# Tuning a nanobody against an archaeal endonuclease

The starting design was a 120-residue nanobody modelled against the strands and flanking helices of an endonuclease from Archaea, or possibly one domain of it. All structures and binding changes described here were computed, not measured.

Target sequence: MAFFVYMLRCSDGSLYTGYTSDLRRRLEEHKNGRGSRYVRSRLPVYLVHVEGFTRRKDAMKREREIKKLSRKQKKRLAGS

Starting nanobody: EVQLAESGGGLVEPGGSLRLSCAASGRVSSIFVMGWGRQAPGKQRELVATITSGGRTSYVDSVKGRFTISRDNAKNTVYLQMNSLKPEDTAVYYCNAWRFISPLGVGESWGQGTQVTVSS

Structure prediction before any mutation:
Amino acid sequence: MAFFVYMLRCSDGSLYTGYTSDLRRRLEEHKNGRGSRYVRSRLPVYLVHVEGFTRRKDAMKREREIKKLSRKQKKRLAGS
Amino acid sequence: EVQLAESGGGLVEPGGSLRLSCAASGRVSSIFVMGWGRQAPGKQRELVATITSGGRTSYVDSVKGRFTISRDNAKNTVYLQMNSLKPEDTAVYYCNAWRFISPLGVGESWGQGTQVTVSS
Repeated sequence: MAFFVYMLRCSDGSLYTGYTSDLRRRLEEHKNGRGSRYVRSRLPVYLVHVEGFTRRKDAMKREREIKKLSRKQKKRLAGS
Repeated sequence: EVQLAESGGGLVEPGGSLRLSCAASGRVSSIFVMGWGRQAPGKQRELVATITSGGRTSYVDSVKGRFTISRDNAKNTVYLQMNSLKPEDTAVYYCNAWRFISPLGVGESWGQGTQVTVSS
């Protein structure tokens, strides 16, 4: 089973970082306003970055790392 | 759409090595992660190694230190170097890729599989 860390660009230009074990379902939840409160208030959103992992703990660690990055660093990931 | 073609499987004795290859073709520019899964008889397929477009790798504990995933971006090819093989590594090995297909859409592809058998 794969685990994913992803970034969404929100309607206000901000970058949201999330983690999921079911990428398709999670993206559908965000699209339909059933995701996080942060994303729901900033629709529409666009998927701009994804990383995949074999273990949950690796994905969770990476999510925390990305959340600590500066705005400039996050934009660099989203542009890559 | 992306097509994945695995090769390099075979029969090897315990302790031996094999190198699997997976060539990707089609709309390869949208791929954001590739990996290897395996399916032993009577078991569910499990993902054992991944490599992100930026080169970040991830492994399950049972293969960490023995298997190495790598890629050649020029050839759109991913490799799995399998060392110190054990009978429990016996499985059909499948190449896996995920790609962007729309602003919030992603797709998953699997190859046809290549058999790896570790037996004395």

Numbering runs sequentially along each chain and follows no antibody scheme. The binder's CDR2 lay along target residues Glu51 to Thr54, with binder Ser58 hydrogen bonding to target Thr54 and Asp58. Phe32 of CDR1 and Trp98 of CDR3 rested on target Phe4. Further along CDR3, Leu104 sat among target Leu27, Lys31, Val45, Tyr46 and Leu47. Each round tested substitutions on the working design, meaning the best design up to that point.

## The central strand and the CDR3 contacts

Round 1 introduced Val33Thr in CDR1, and the predicted verdict for binding was improvement. Valine had only grazed target Phe4 and Gly52, whereas threonine settled against Gly52 and hydrogen bonded to its backbone. A hydroxyl on a side chain of similar size probably suited this exposed stretch of backbone. Thr33 was carried forward.

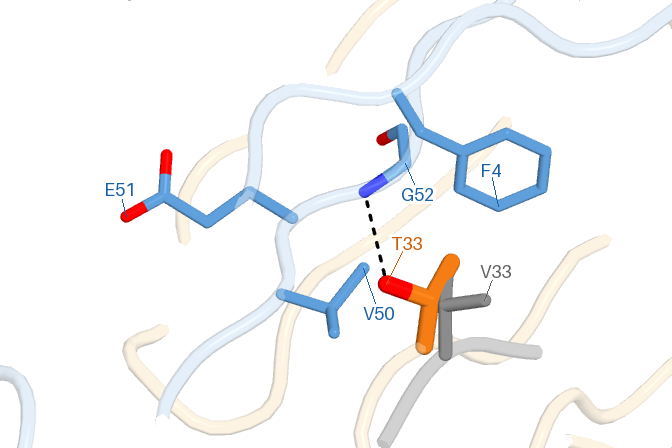
Val33Thr near target Phe4, Val50, Glu51 and Gly52, with the old side chain gray, the new one orange and target residues blue. The close-ups each come from a single predicted structure, whose polar contacts are dashed; the text counts only contacts that most of the models share.

With Gly107Asp in place in CDR3, the round 2 binder was predicted to underperform the working design. The aspartate formed a salt bridge with target Arg24, which glycine had scarcely reached. That contact did not explain the loss, though the loop may have needed glycine's flexibility. Gly107 stayed.

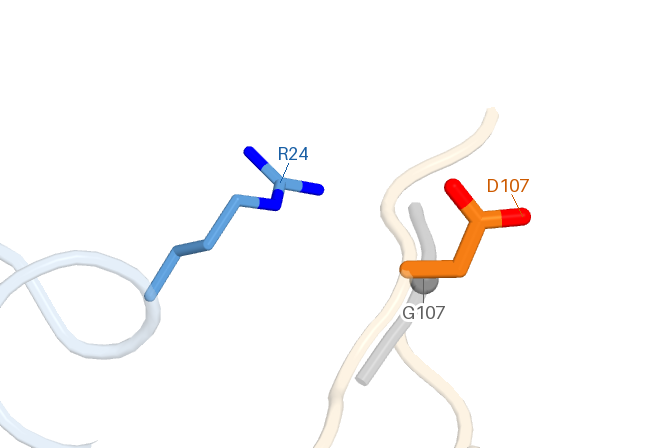
Gly107Asp beside target Arg24.

Swapped into the working design in round 3, Thr50Ser in CDR2 and Leu104Ile and Val106Ile in CDR3 impaired modelled binding. Ser50 hydrogen bonded to the backbone of target Thr54 instead of Gly52. Ile104 kept target Leu27 and Lys31 but lost Val45 and Leu47, while Ile106 retained only target Leu23. Poorer hydrophobic packing was a plausible cause, although no substitution was isolated, and the set was dropped.

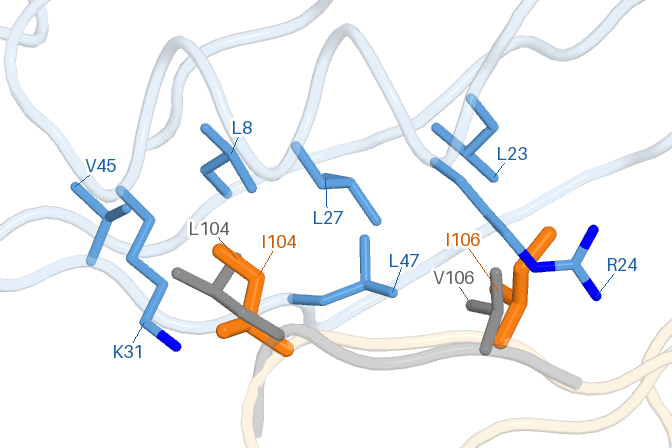
Leu104Ile and Val106Ile among target Leu23, Leu27, Lys31, Val45 and Leu47.

In round 4, the computed binding call for Ser58Thr, Phe100Asn and Gly107Thr was a loss. Thr58 lacked serine's hydrogen bond to target Asp58. In CDR3, the smaller, polar Asn100 held target Leu47 but gave up Val50, and Thr107 found no lasting partner. Any of these could have contributed, and none was kept.

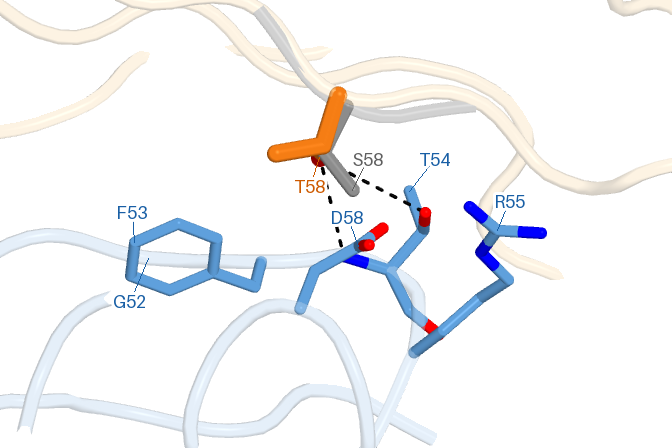
Ser58Thr next to target Phe53, Thr54 and Asp58.

Following Thr33Tyr and Pro103Phe in round 5, predicted binding was sharply reduced. Tyr33 lay against target Phe4 and Gly52 without threonine's hydrogen bond, and binder Phe32, Thr50 and Ser58 each lost contact with a former partner. In CDR3, Phe103 reproduced proline's contacts with target Tyr46 and the Leu47 backbone. Crowding at position 33 or the loss of proline's rigidity may have been responsible. Both substitutions were discarded.

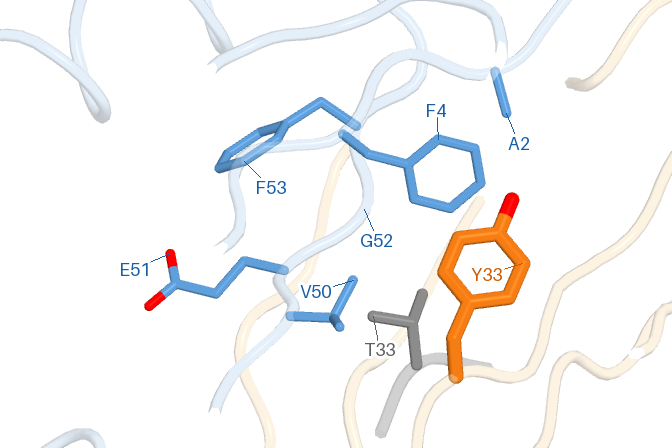
Thr33Tyr near target Phe4, Val50 and Gly52.

Round 6 brought Ser102Gly and Gly105Asp into CDR3, and affinity was expected to increase. Position 102 had no stable target contact before or after, and Asp105 only brushed target Leu27 and Leu47. Elsewhere, binder Arg56 gained a salt bridge to target Glu65 and left Phe53. The local contacts explained little, so a more favorable loop shape was only a guess. Both substitutions joined the working design.

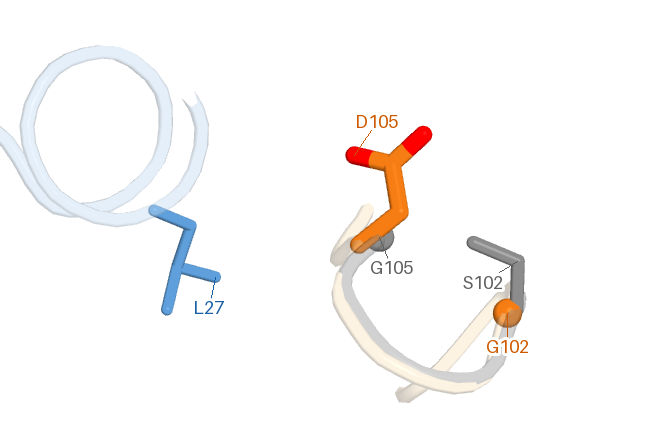
Gly105Asp and Ser102Gly with target Leu27.

## Aromatic contacts around target Phe4 and Val50

When round 7 introduced Thr33Val, Trp98Arg and Val106Leu, the predicted verdict was severe impairment. The variant could not be placed reliably on the target, so its contacts could not be read. It removed the hydroxyl added in round 1, put a charge where tryptophan had met target Phe4, and enlarged a side chain lying against target Leu23 and Leu27. Each was a possible cost, and the working design stood.

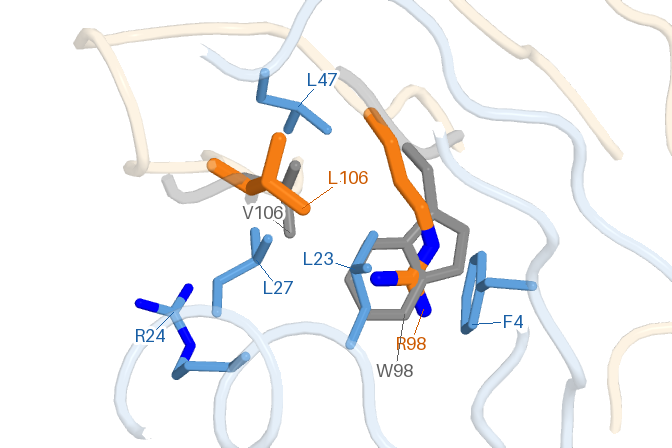
Val106Leu and Trp98Arg with target Phe4, Leu23, Arg24 and Leu27.

With Arg56Gln and Phe100Tyr in place, the round 8 binder roughly matched the working design in predicted binding. In CDR2, Gln56 rested on target Phe53 and Arg62, removing both the like-charge pairing with Arg62 and the salt bridge to Glu65. Tyr100 added a hydrogen bond to the backbone of target Val50 but lost His49. Gains and losses may have cancelled, and neither substitution was adopted.

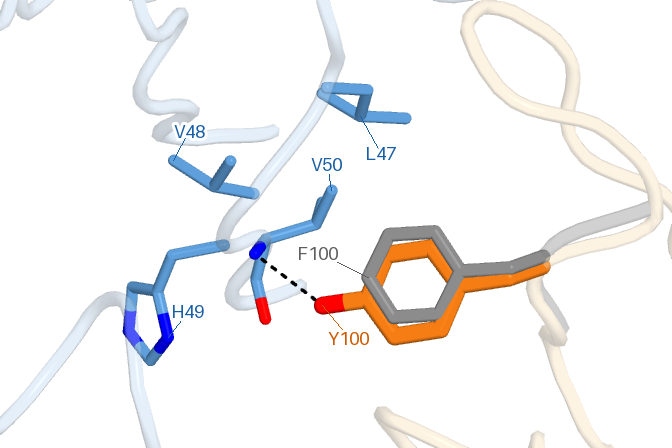
Phe100Tyr along target Leu47, Val48, His49 and Val50.

Swapped in for round 9, Val28Thr and Trp98Tyr did not appreciably alter modelled binding. Position 28 in CDR1 had no persistent target contact with either residue. Tyr98 preserved the contact with target Phe4 and also reached Ala2, suggesting that a smaller aromatic ring could do tryptophan's job. The working design was left unchanged.

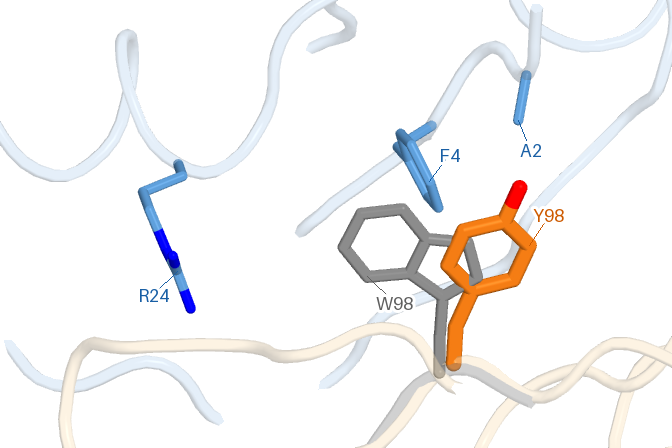
Trp98Tyr near target Ala2, Phe4 and Arg24.

The computed call for Thr33Met, Trp98Tyr and Leu104Phe in round 10 was a large loss. Met33 touched target Phe4 and Gly52, but neither it nor binder Thr50 hydrogen bonded to Gly52, and binder Phe32 came off Phe4. Phe104 lost target Leu47. Since Tyr98 still met Phe4 and had been tolerated in round 9, positions 33 and 104 were the likelier causes. The set was rejected.

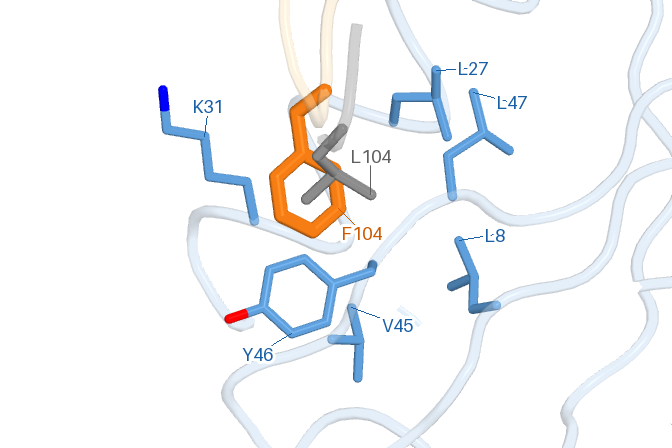
Leu104Phe among target Leu27, Lys31, Val45, Tyr46 and Leu47.

Following Val28Thr and Trp98Phe in round 11, predicted binding was essentially unaltered. Thr28 again stayed clear of the target, and Phe98 lay against target Ala2 and Phe4 as tyrosine had. The tyrosine hydroxyl therefore seemed unimportant on this nonpolar patch. This variant was not carried forward.

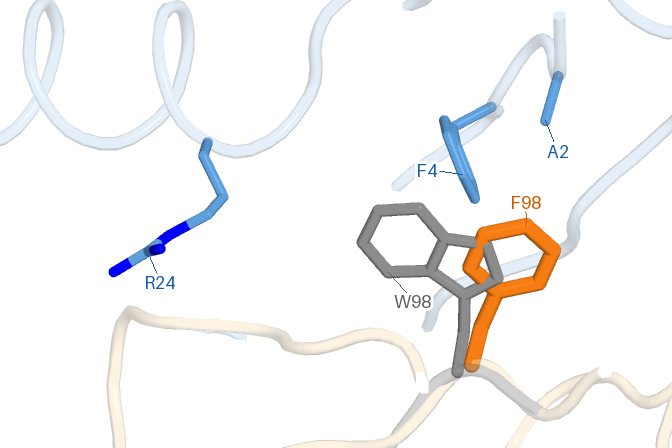
Trp98Phe beside target Ala2, Phe4 and Arg24.

## The CDR2 edge and the hydrophobic contacts of CDR3

With Thr52Lys, Ser58Glu and Glu108Ser in round 12, affinity was expected to fall steeply. No dependable binding arrangement emerged. In the working design, Thr52 had rested on target Glu51, Ser58 had hydrogen bonded to target Thr54 and Asp58, and Glu108 of CDR3 had lightly touched target Arg24. A longer, acidic side chain beside Asp58 was one plausible problem, though it was not tested alone. All three substitutions were dropped.

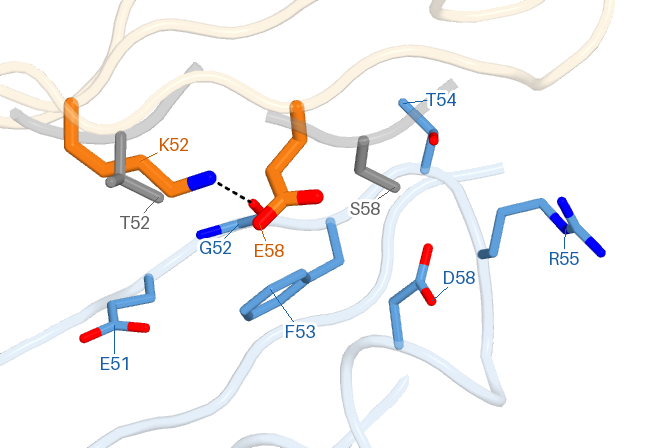
Ser58Glu and Thr52Lys with target Glu51, Phe53, Thr54 and Asp58.

When Phe32Tyr and Leu104Tyr were introduced in round 13, the modelled verdict was impairment. Tyr32 kept phenylalanine's contacts with target Phe4 and Val50. Tyr104 held target Lys31, Val45 and Tyr46 but lost Leu27 and Leu47, hinting that a flat, polar-tipped ring fitted between those aliphatic side chains less well than leucine. Neither substitution was retained.

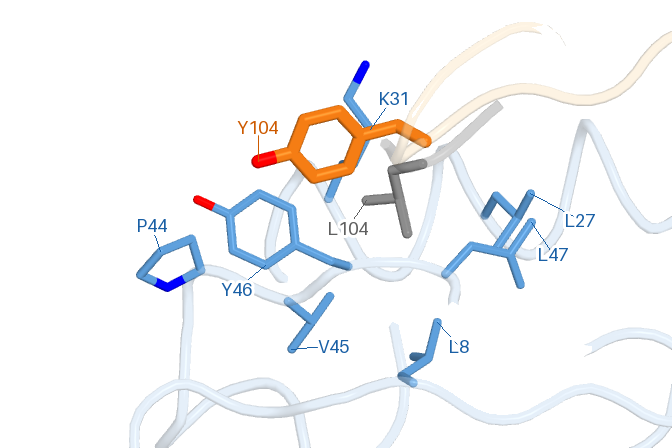
Leu104Tyr among target Leu27, Lys31, Val45, Tyr46 and Leu47.

With Trp98Phe alone in place, the round 14 binder was predicted to perform about as well as the working design. Phenylalanine again kept target Phe4 and added Ala2. This isolated test suggested that tryptophan's larger ring system was dispensable and that reaching Ala2 brought little net benefit. The working design stayed as it was.

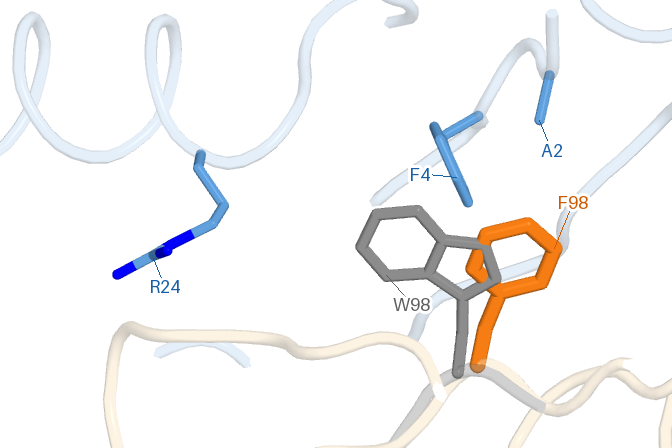
Trp98Phe with target Ala2, Phe4 and Arg24.

Swapped in for round 15, Tyr59Trp, Trp98Arg and Leu104His greatly impaired computed binding. In CDR2, Trp59 kept its backbone hydrogen bonds to target Thr54 and Arg55 and also leaned on Arg55. Arg98 still touched target Phe4, but brought a charge to a nonpolar surface. His104 hydrogen bonded to the backbone of target Val45 while losing Leu27 and Leu47. Making these hydrophobic positions polar probably outweighed the new contacts, and the variant was set aside.

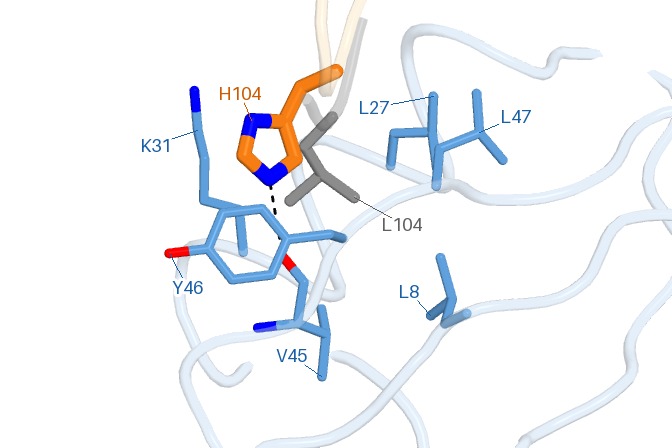
Leu104His near target Leu27, Lys31, Val45, Tyr46 and Leu47.

In round 16, the predicted call for Arg56Glu and Ser58Arg was a heavy loss. Glu56 formed a salt bridge with target Arg62, and Arg58 formed another with target Glu51, but Arg58 also sat near the like-charged Arg62 and lacked serine's hydrogen bonds. The binder shifted, taking its Thr33 off target Gly52 and its Phe32 off target Phe4. The new charge pairs apparently could not repay that disruption, and both substitutions were dropped.

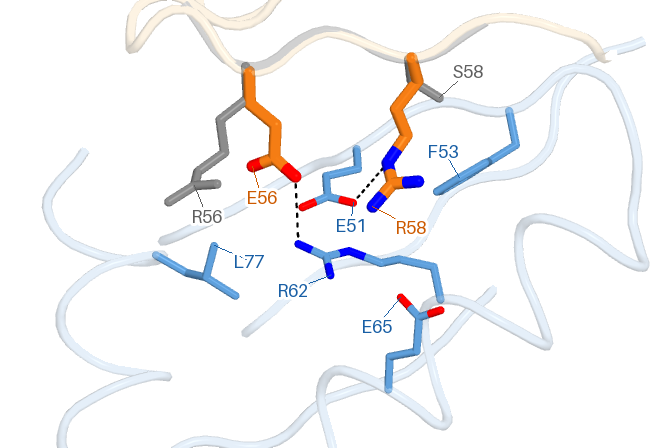
Ser58Arg and Arg56Glu near target Glu51, Phe53, Arg62 and Glu65, with the old binder laid onto the new pose.

Given Ser58Trp alone in round 17, affinity was expected to decrease greatly. The variant had no reliable placement on the target. Serine had fitted closely against target Phe53 and Thr54 while hydrogen bonding to Thr54 and Asp58, and tryptophan was presumably too bulky for that space and unable to reproduce the bonds. Ser58 stayed.

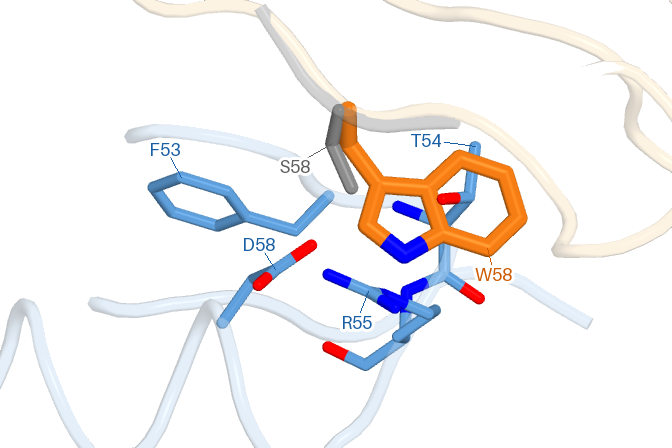
Ser58Trp near target Phe53, Thr54, Arg55 and Asp58, with the variant laid onto the earlier design's pose.

Round 18 introduced Arg56Ile, Trp98Phe and Arg99Phe, and the predicted verdict was improvement. Ile56 lay against target Phe53 and Arg62, giving up the Glu65 salt bridge but removing a positive charge beside Arg62. Phe98 met target Ala2 and Phe4, while position 99 in CDR3 had no lasting target contact before or after. A nonpolar residue at 56 may have helped, since glutamine had reached the same partners in round 8 without a net gain. Trp98Phe had been neutral alone, but an indirect effect of Phe99 could not be excluded. All three were kept.

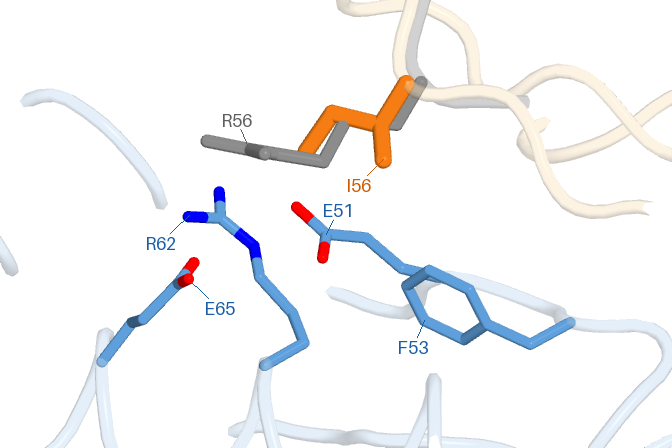
Arg56Ile near target Glu51, Phe53, Arg62 and Glu65.

## The whole interface

The round 18 design was the best overall, with a confidently modelled interface and far better predicted binding than the start. It carried Val33Thr, Arg56Ile, Trp98Phe, Arg99Phe, Ser102Gly and Gly105Asp. In this complex, binder Asp105 also formed a salt bridge with target Arg24.

Final nanobody: EVQLAESGGGLVEPGGSLRLSCAASGRVSSIFTMGWGRQAPGKQRELVATITSGGITSYVDSVKGRFTISRDNAKNTVYLQMNSLKPEDTAVYYCNAFFFIGPLDVGESWGQGTQVTVSS

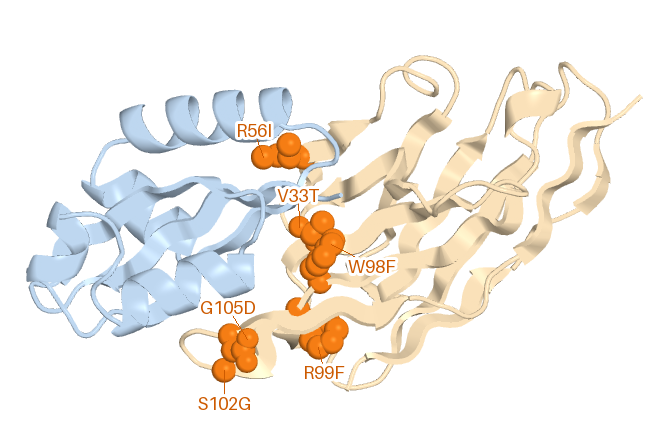
The whole final complex, with the target pale blue, the binder pale orange and side chains that differ from the start shown as orange spheres.

Along target Gly52 to Asp58, the predictions favored small hydroxyl-bearing binder residues: Thr33 and Thr50 for the Gly52 backbone, and Ser58 for Thr54 and Asp58. On the hydrophobic surface, they favored aromatic rings at binder positions 32, 98 and 100, covering target Phe4 and Val50, with tryptophan, tyrosine or phenylalanine all accepted at 98. They also favored keeping binder Leu104 between target Leu27 and Leu47, and binder Val106 against target Leu23. Binder Gly102 with Asp105, and Ile56 with Phe98 and Phe99, were supported only as groups.

The predictions argued against bulky residues at binder position 33, anything larger than serine at 58, arginine at 98, and replacing Leu104 or Gly107, although much of that evidence came from combined substitutions. A new salt bridge did not guarantee a gain, and the favored designs preserved both the close hydrogen bonding along the target backbone and the nonpolar fit beside it.